A minibinder against a helix-turn-helix regulator from Escherichia coli

The surface covered by the binder ran along one helix of the target, a helix-turn-helix transcriptional regulator from Escherichia coli, and continued onto the neighboring loops and strands. It mixed basic and polar side chains with aromatic and aliphatic ones. The 88-residue minibinder faced it mainly with its second and third helices.

Target sequence: TRFPHLVSGFFVGGNMEPKLLRVDQVLELLNISRSKLYKLLNTEPVFPRPIKLGGMLYFIPEEIDEFINLQRRVKR

Starting binder sequence: GSGERLRELLRFIRRHPRFREAGEGFERAVAESDEDLDDEDLEAIAFTQLAQTLREQGLAEGVPPPFSIPDPDERHRALLALAERAAQ

Here is the predicted structure of the unmutated complex.
């Protein structure tokens, strides 16, 4: 569908290729600075671990979504 | 402080060519930032890049994750101890 590119993968016809998020996309989704992201990576155990591919850091969208949902429940 | 830990991380990376990717990742992250970065910010970037380079190379498995340690000095020592062992 048009929406698998937001933050999660979607199956169409039994084939799935989840989109990885680049650092800039994660910053925008969480509305945080680059320095804050790196601090979260080092200090927040539940924050998703990145994947290094070709020297670039990527994040799995489902893990970012899970982190957001967890924060809402803990904070609430 | 953060400045001393940063210099130690960067010196370690420079000294060990197998971790060149961590240095390259550090430089890229700094270049892509559009904000003023202090020593604490720079240290967090360097730490992350070395830690993830170790993971990518399969050198961090089976060791307690230093990434979750709240105390920054303890976390720094844990990462360097892991990296030193991997460099042997």
């Amino acid at each position: 569908t048009r929406f698998p590119h937001l933050v999660s993968g979607f199956f169409v016809g039994g084939n799935m290729e989840p989109k990885l998020l680049r650092v800039d996309q994660v910053l925008e989704l969480l509305n945080i600075s680059r320095s804050k992201l790196y601090k979260l990576l080092n200090t927040e155990p539940v924050f998703p671990r990145p994947i290094k591919l070709g020297g670039m850091l990527y994040f799995i969208p489902e893990e970012i979504d899970e982190f957001i949902n967890l924060q809402r429940r803990v904070k609430r | 402080g953060s400045g001393e830990r940063l210099r130690e991380l960067l010196r370690f990376i420079r000294r060990h060519p197998r971790f060149r990717e961590a240095g390259e990742g550090f430089e890229r992250a700094v270049a892509e930032s559009d904000e003023d970065l202090d020593d604490e910010d720079l240290e967090a970037i360097a730490f992350t890049q070395l830690a993830q380079t170790l993971r990518e190379q399969g050198l961090a498995e089976g060791v307690p994750p230093p990434f979750s340690i709240p105390d920054p000095d303890e976390r720094h020592r844990a990462l360097l101890a892991l990296a030193e062992r991997a460099a042997q």

All structures and effects on binding described here were computed, and none has been tested by experiment. Every mutant was made from the running best, initially the starting design, and compared with it. Mutations always refer to the binder.

The modeled complex suggested that R55M greatly loosened binding. In the binder's third helix, R55 had rested against the target's R49. Methionine kept a long side chain and removed a like charge, yet the mutant could not be placed reliably on the target. The original contact did not explain so large a loss.

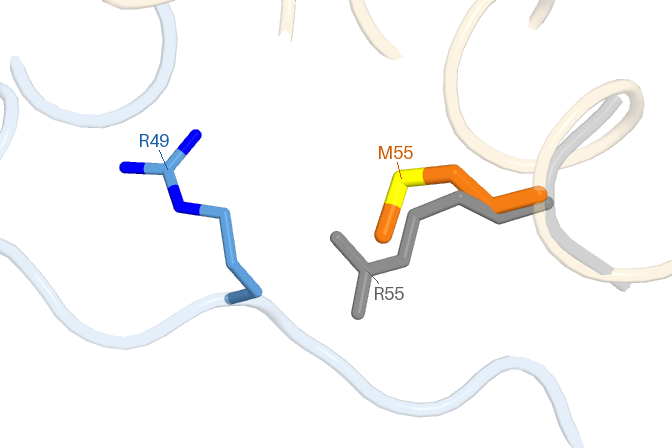
R55M laid onto the earlier pose near the target's R49, with the old side chain gray, the new one orange and target residues blue. These views use one predicted model apiece and draw its polar contacts as dashes; some don't hold up in repeat predictions, and the text doesn't count them.

I45N likely diminished binding severely, according to the model. The isoleucine, also in the third helix, had lain against the target's Y38, and without it the binding geometry became uncertain. A small polar amide was probably a poor substitute for hydrocarbon beside an aromatic ring.

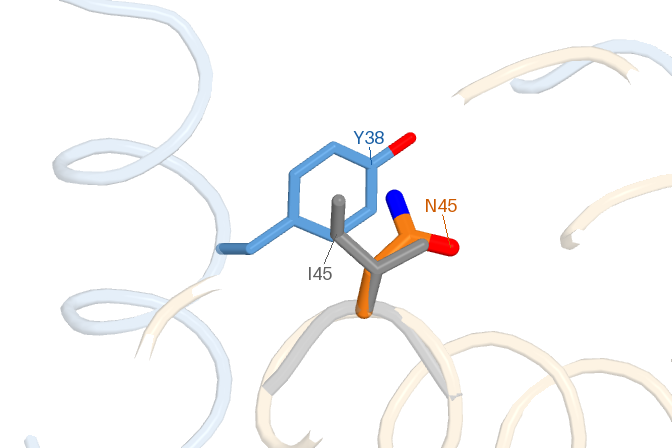
I45N laid onto the earlier pose, with the target's Y38.

In the E40Y/F47L mutant, predicted recognition of the target was far poorer, and no dependable complex emerged. In the third helix, E40 had formed a salt bridge with the target's K39, while F47 had leaned on the target's N42. The mutant gave up both a complementary charge and a flat ring, and either loss could have been responsible.

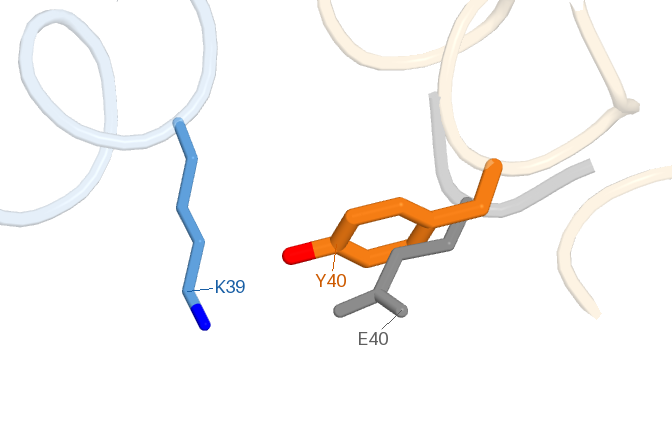
E40Y beside the target's K39.

The model indicated that E21D left the interface about as strong as before. From the second helix, E21 had touched the target's G55 and hydrogen-bonded to its backbone. The shorter aspartate only grazed the target's K52, which suggested that the original bond was dispensable. The mutation was not kept.

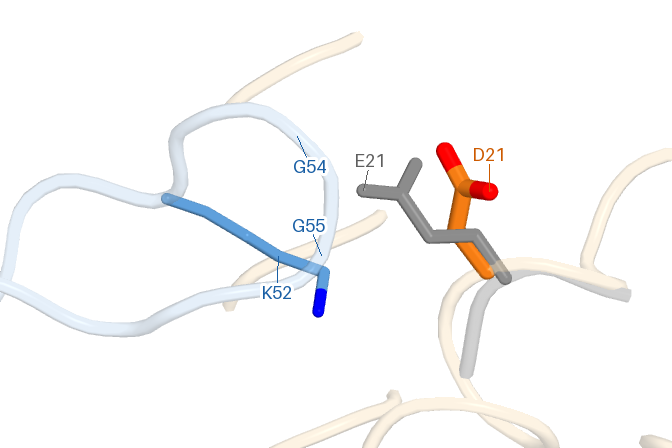
E21D with the target's K52, G54 and G55.

For L37P/F67L, the predicted effect on binding was unfavorable. Both were loop residues with only glancing contacts, L37 with the target's S35 and F67 with its L41, N42, T43 and R49. The mutant had no well-defined placement. Proline may have constrained the loop leading into the third helix, but its effect could not be separated from the loss of the ring.

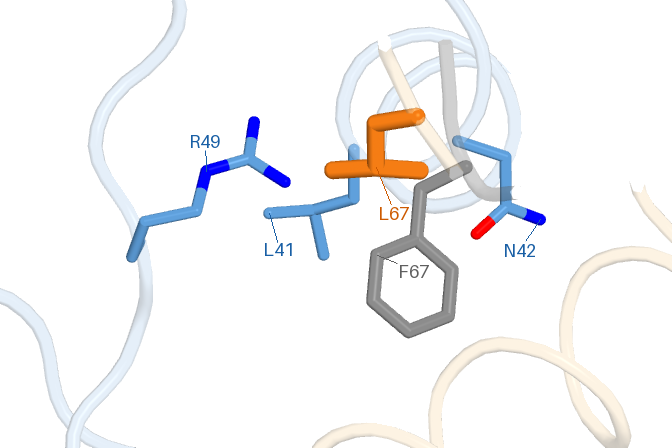
F67L with the target's L41, N42 and R49.

D41P/T53A loosened binding drastically in the model, leaving the arrangement of the partners unresolved. D41 had sat against the target's S35 and paired with its K39, and T53 had met its K52. Proline removed a charge and a backbone hydrogen-bond donor from the third helix, while alanine shortened a contacting side chain. Either change might have been costly.

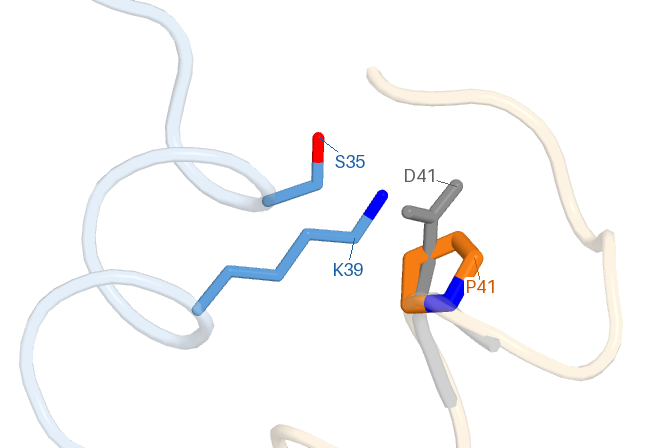
D41P laid onto the earlier pose, with the target's S35 and K39.

From what the model showed, T48Y likely enhanced binding. Threonine, midway along the third helix, had touched the target's Y38 and hydrogen-bonded to its N42. Tyrosine gave up that bond but reached across the target's Y38, L41 and L57, and covering this largely nonpolar patch plausibly accounted for the gain.

Elsewhere, the binder's E32 gained a backbone hydrogen bond with the target's R34, D41 a hydrogen bond to the target's S35, and E56 a salt bridge to the target's K52. The binder's E21 let go of the target's G55, and E35 lost its bond to the backbone of the target's S35. This mutant became the running best.

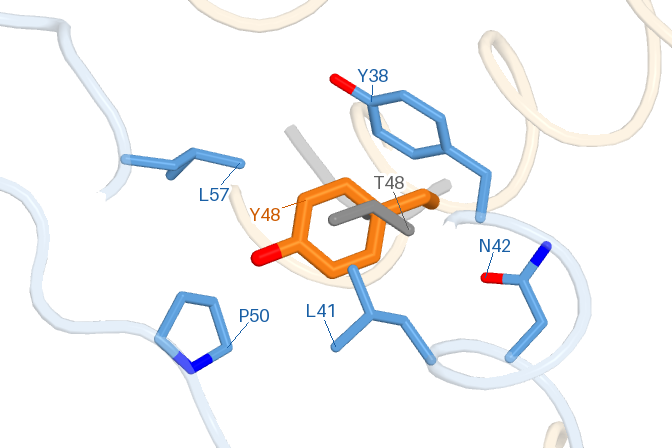
T48Y among the target's Y38, L41, N42, P50 and L57.

With E40P/I45M/F47N/Y48Q, computed recognition was much poorer, and the model could not settle on a complex. The mutant lost the acid facing the target's K39 and the rings facing its N42 and nonpolar patch, and it altered a contact with its Y38. The loss of aromatic surface was a plausible cause, although no single mutation could be blamed.

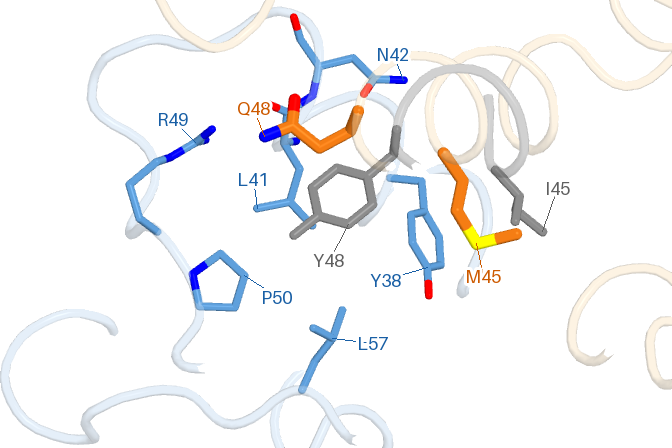
Y48Q and I45M laid onto the earlier pose, with the target's Y38, L41, N42, R49, P50 and L57.

I45M alone left the modeled strength of the interface essentially intact. Methionine preserved the contact with the target's Y38 and extended to its R34, while the binder's E35 regained its bond to the backbone of the target's S35. Taken with I45N, this suggested that nonpolar character mattered more here than exact shape. The running best was unchanged.

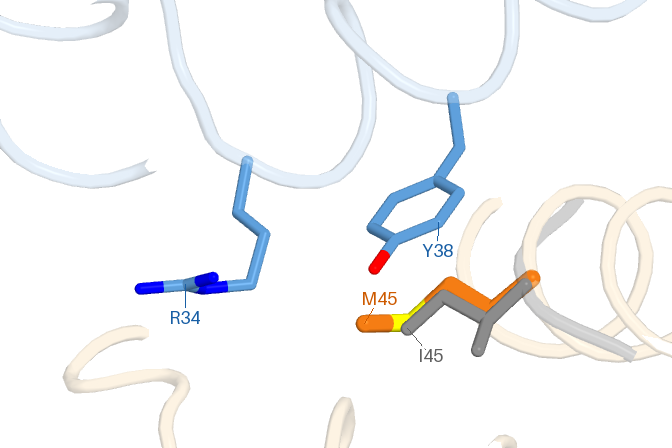
I45M with the target's R34 and Y38.

F47Y was predicted to be unfavorable for binding. Tyrosine lay against the target's N42 just as phenylalanine had, and its hydroxyl found no new bonding partner on the target. The contacts offered no clear reason for the decline.

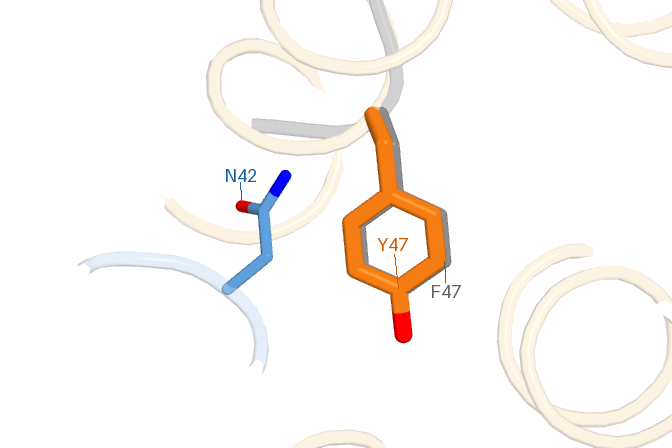
F47Y beside the target's N42.

The modeling suggested that E32K/F47Y loosened binding sharply, with no trustworthy placement of the binder. In the second helix, E32 had held the target's R34 through a salt bridge and a backbone hydrogen bond. Reversing that charge may have compounded the cost of F47Y, opposite the target's N42, in this sequence.

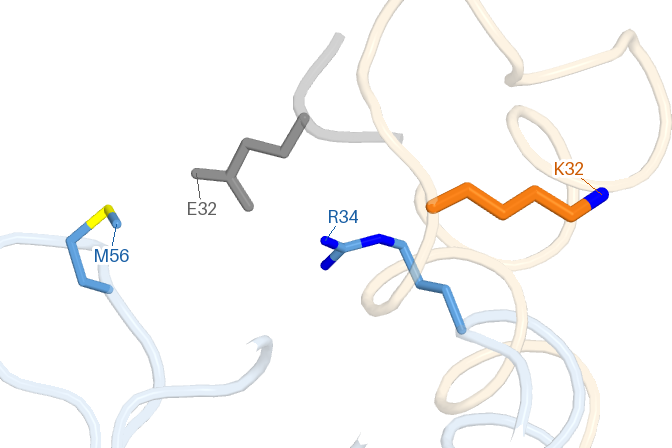
E32K laid onto the earlier pose, with the target's R34 and M56.

E40D/I45M/F47Y/Q49E likely enhanced binding, judging by the model. D40 retained the salt bridge to the target's K39, M45 spread over its R34, S35 and Y38, and Y47 stayed against its N42. E49, like the glutamine before it, brushed the target's Y38, and now also its K52. The binder's E35 gained bonds to the backbone of the target's R34 and S35, while Y48 lost touch with the target's L57 and R75 with the target's T43.

An extra acid may have suited this basic surface, but the gain belonged to the combination, since I45M alone had been neutral and F47Y alone detrimental. All four mutations entered the running best.

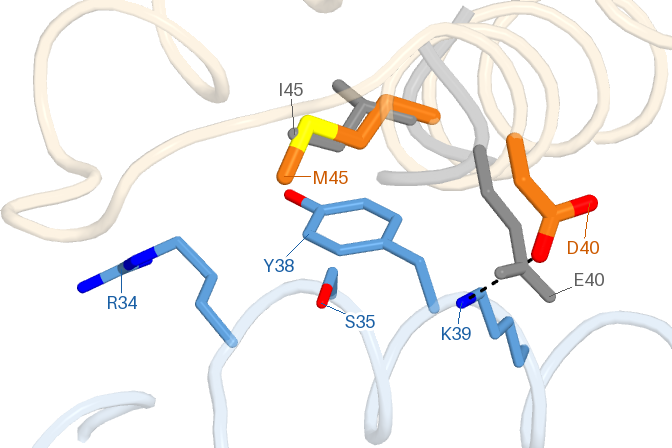
I45M and E40D with the target's R34, S35, Y38 and K39.

In the Y48L mutant, predicted recognition was poorer. Leucine still met the target's Y38 and L41, but presumably covered them less well than a broad ring. The binder's D40 also lost its salt bridge to the target's K39, and E32 came close to the target's like-charged D24.

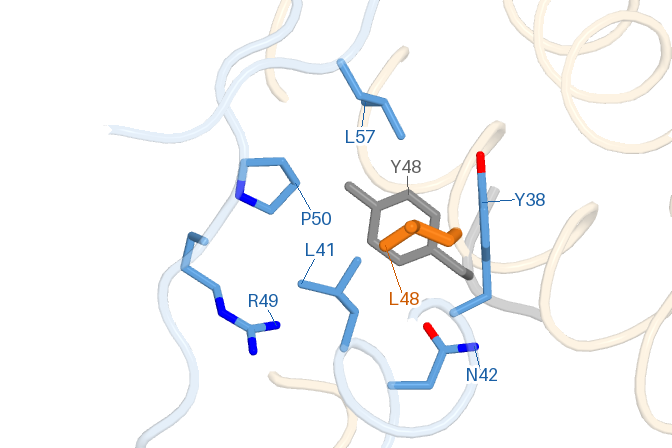
Y48L among the target's Y38, L41, N42, R49, P50 and L57.

By the model's estimate, E35M/A44I/Y47F/E56D weakened the interface greatly, and its geometry became doubtful. The loop residue E35 had hydrogen-bonded to the target's R34 and S35, which a methionine side chain could hardly reproduce. A44 had fitted against the target's Y38 and K39, where isoleucine may have been too bulky. The ring facing the target's N42 also lost its hydroxyl, and the acid paired with its K52 was shortened, so the cause remained ambiguous.

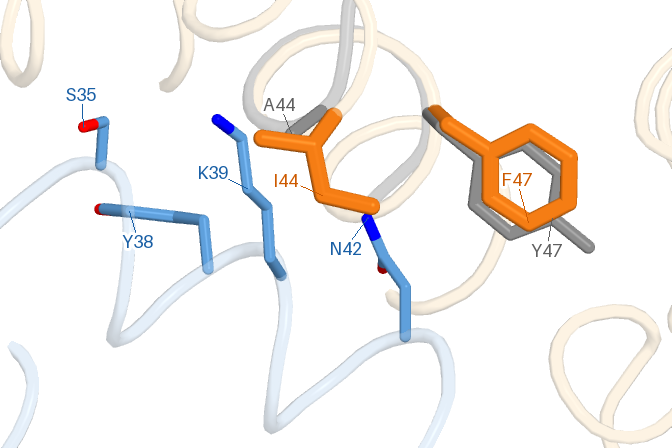
A44I and Y47F laid onto the earlier pose, with the target's S35, Y38, K39 and N42.

The computed effect of A44L/F67L was strongly unfavorable, and the binder shifted on the target. L44 kept the backbone hydrogen bond with the target's N42 and the contact with its K39, but met its S35 in place of Y38. L67 only skimmed the target's N42 and T43, where phenylalanine had by then been resting, and no longer reached its P45.

New contacts formed, but the binder's A29 left the target's Y38 and E32 lost its salt bridge to the target's R34. Crowding at position 44 could have displaced the helix, although F67L, present in an earlier weakened mutant, may also have contributed.

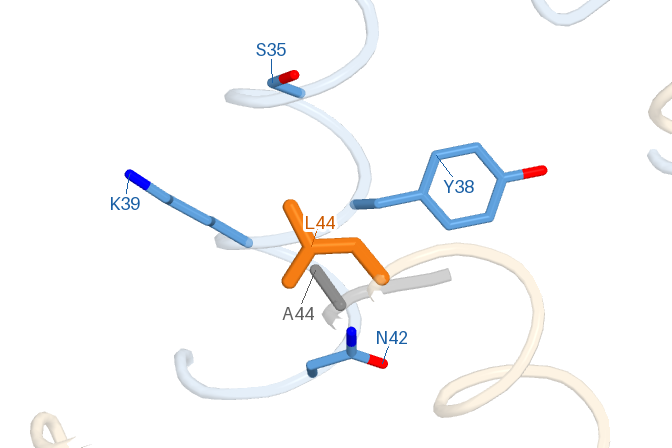
A44L with the target's S35, Y38, K39 and N42.

The modeled complex indicated that D40E/M45I/Y48T/E49Q loosened binding considerably. These reversions restored the starting sequence except for Y47. T48 recovered its hydrogen bond to the target's N42, and Q49 its bond to the target's K52. However, position 48 no longer reached the target's L41, I45 touched only its Y38, and E40 made no lasting contact. The recovered bonds apparently did not make up for what was lost.

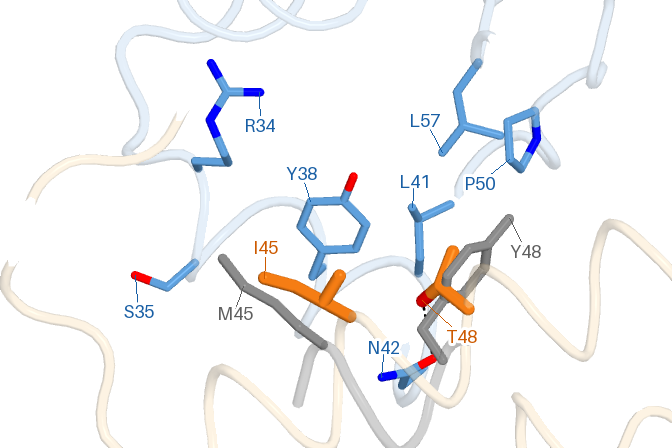
Y48T and M45I with the target's R34, S35, Y38, L41, N42, P50 and L57.

On the model's evidence, E35T/Y48I likely diminished binding by a wide margin, and no reliable arrangement was found. Threonine probably lacked the reach for glutamate's bonds to the target's R34 and S35, while isoleucine replaced the ring against its Y38 and L41. The result agreed with that of Y48L, without showing which mutation cost more.

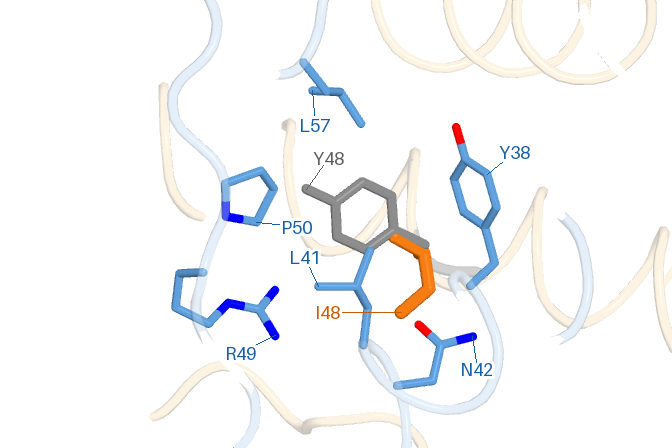
Y48I laid onto the earlier pose, with the target's Y38, L41, N42, R49, P50 and L57.

In the F12L/E32K mutant, modeled recognition was better. Position 12, in the first helix, had no persistent contact with the target before or after. K32 gave up glutamate's salt bridge and backbone bond with the target's R34, lying against that residue instead and near the target's like-charged R22. The binder's R55 no longer sat close to the target's R49.

These contacts did not readily explain the gain, and neither mutation was tested alone. E32K had earlier been part of a much weaker mutant, so its effect may have depended on the surrounding sequence. Both mutations were carried into the running best.

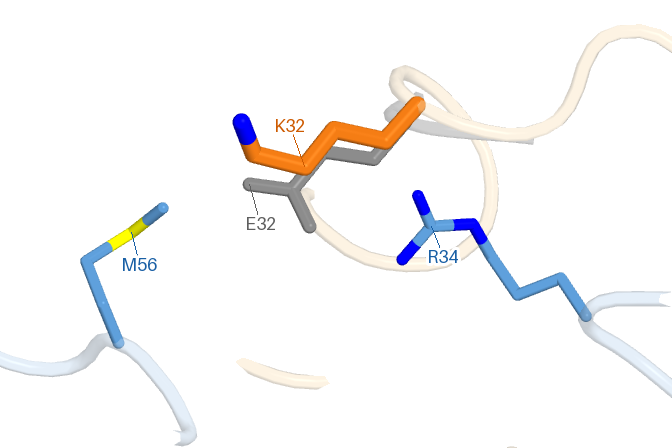
E32K with the target's R34 and M56.

A29L weakened the interface substantially in the model. Leucine, in the second helix, still touched the target's Y38 as alanine had, but the neighboring binder residue R28 lost its hydrogen bond to the backbone of the target's G55. The larger side chain probably pushed the helix out of a close fit.

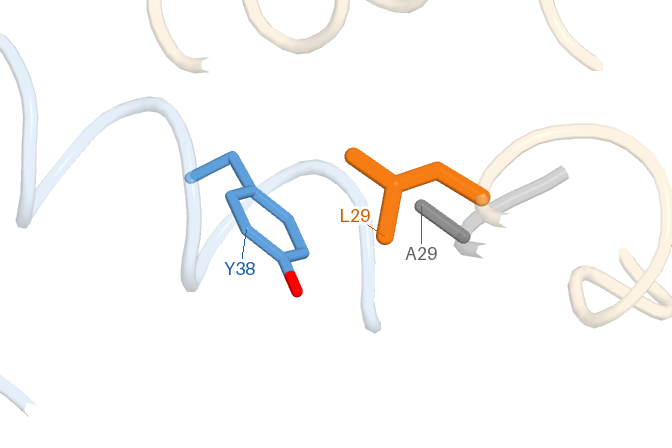
A29L beside the target's Y38.

The best design overall was therefore the F12L/E32K mutant, which differed from the start by F12L/E32K/E40D/I45M/F47Y/T48Y/Q49E. Its predicted binding was far better than that of the starting design, and its interface was modeled with confidence.

Final binder sequence: GSGERLRELLRLIRRHPRFREAGEGFERAVAKSDEDLDDDDLEAMAYYELAQTLREQGLAEGVPPPFSIPDPDERHRALLALAERAAQ

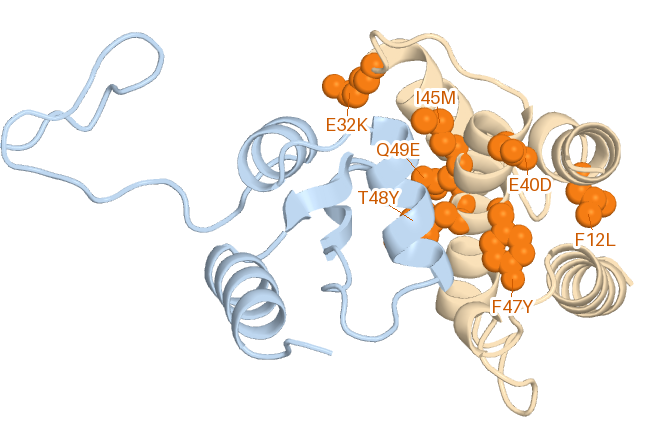
The final complex, with the target pale blue, the binder pale orange and side chains that differ from the start as orange spheres.

The predictions favored a binder built around the target's Y38. Binder position 48 did best with tyrosine, which also covered the target's L41 and outperformed both threonine and leucine. Position 45 called for a sizable nonpolar side chain, either isoleucine or methionine. Alanine was favored at position 29 and probably at 44, although larger residues at 44 were tried only alongside other mutations.

Around this center, the favored design used E35 to hydrogen-bond with the target's R34 and S35, D41 to engage its S35 and K39, and E56 to pair with its K52. The binder's R28 bonded to the backbone of the target's G55, and an aromatic ring at position 47 lay against the target's N42. Every improved design also kept an acid at position 40 and arginine at 55.

The predictions argued against bulk at the two alanines, a small polar residue at 45 and loss of the ring at 48, and, less directly, against prolines near the start of the third helix. Charge complementarity alone was an incomplete guide, as K32 showed, and the choices at positions 32 and 47 were best judged together with the rest of the sequence.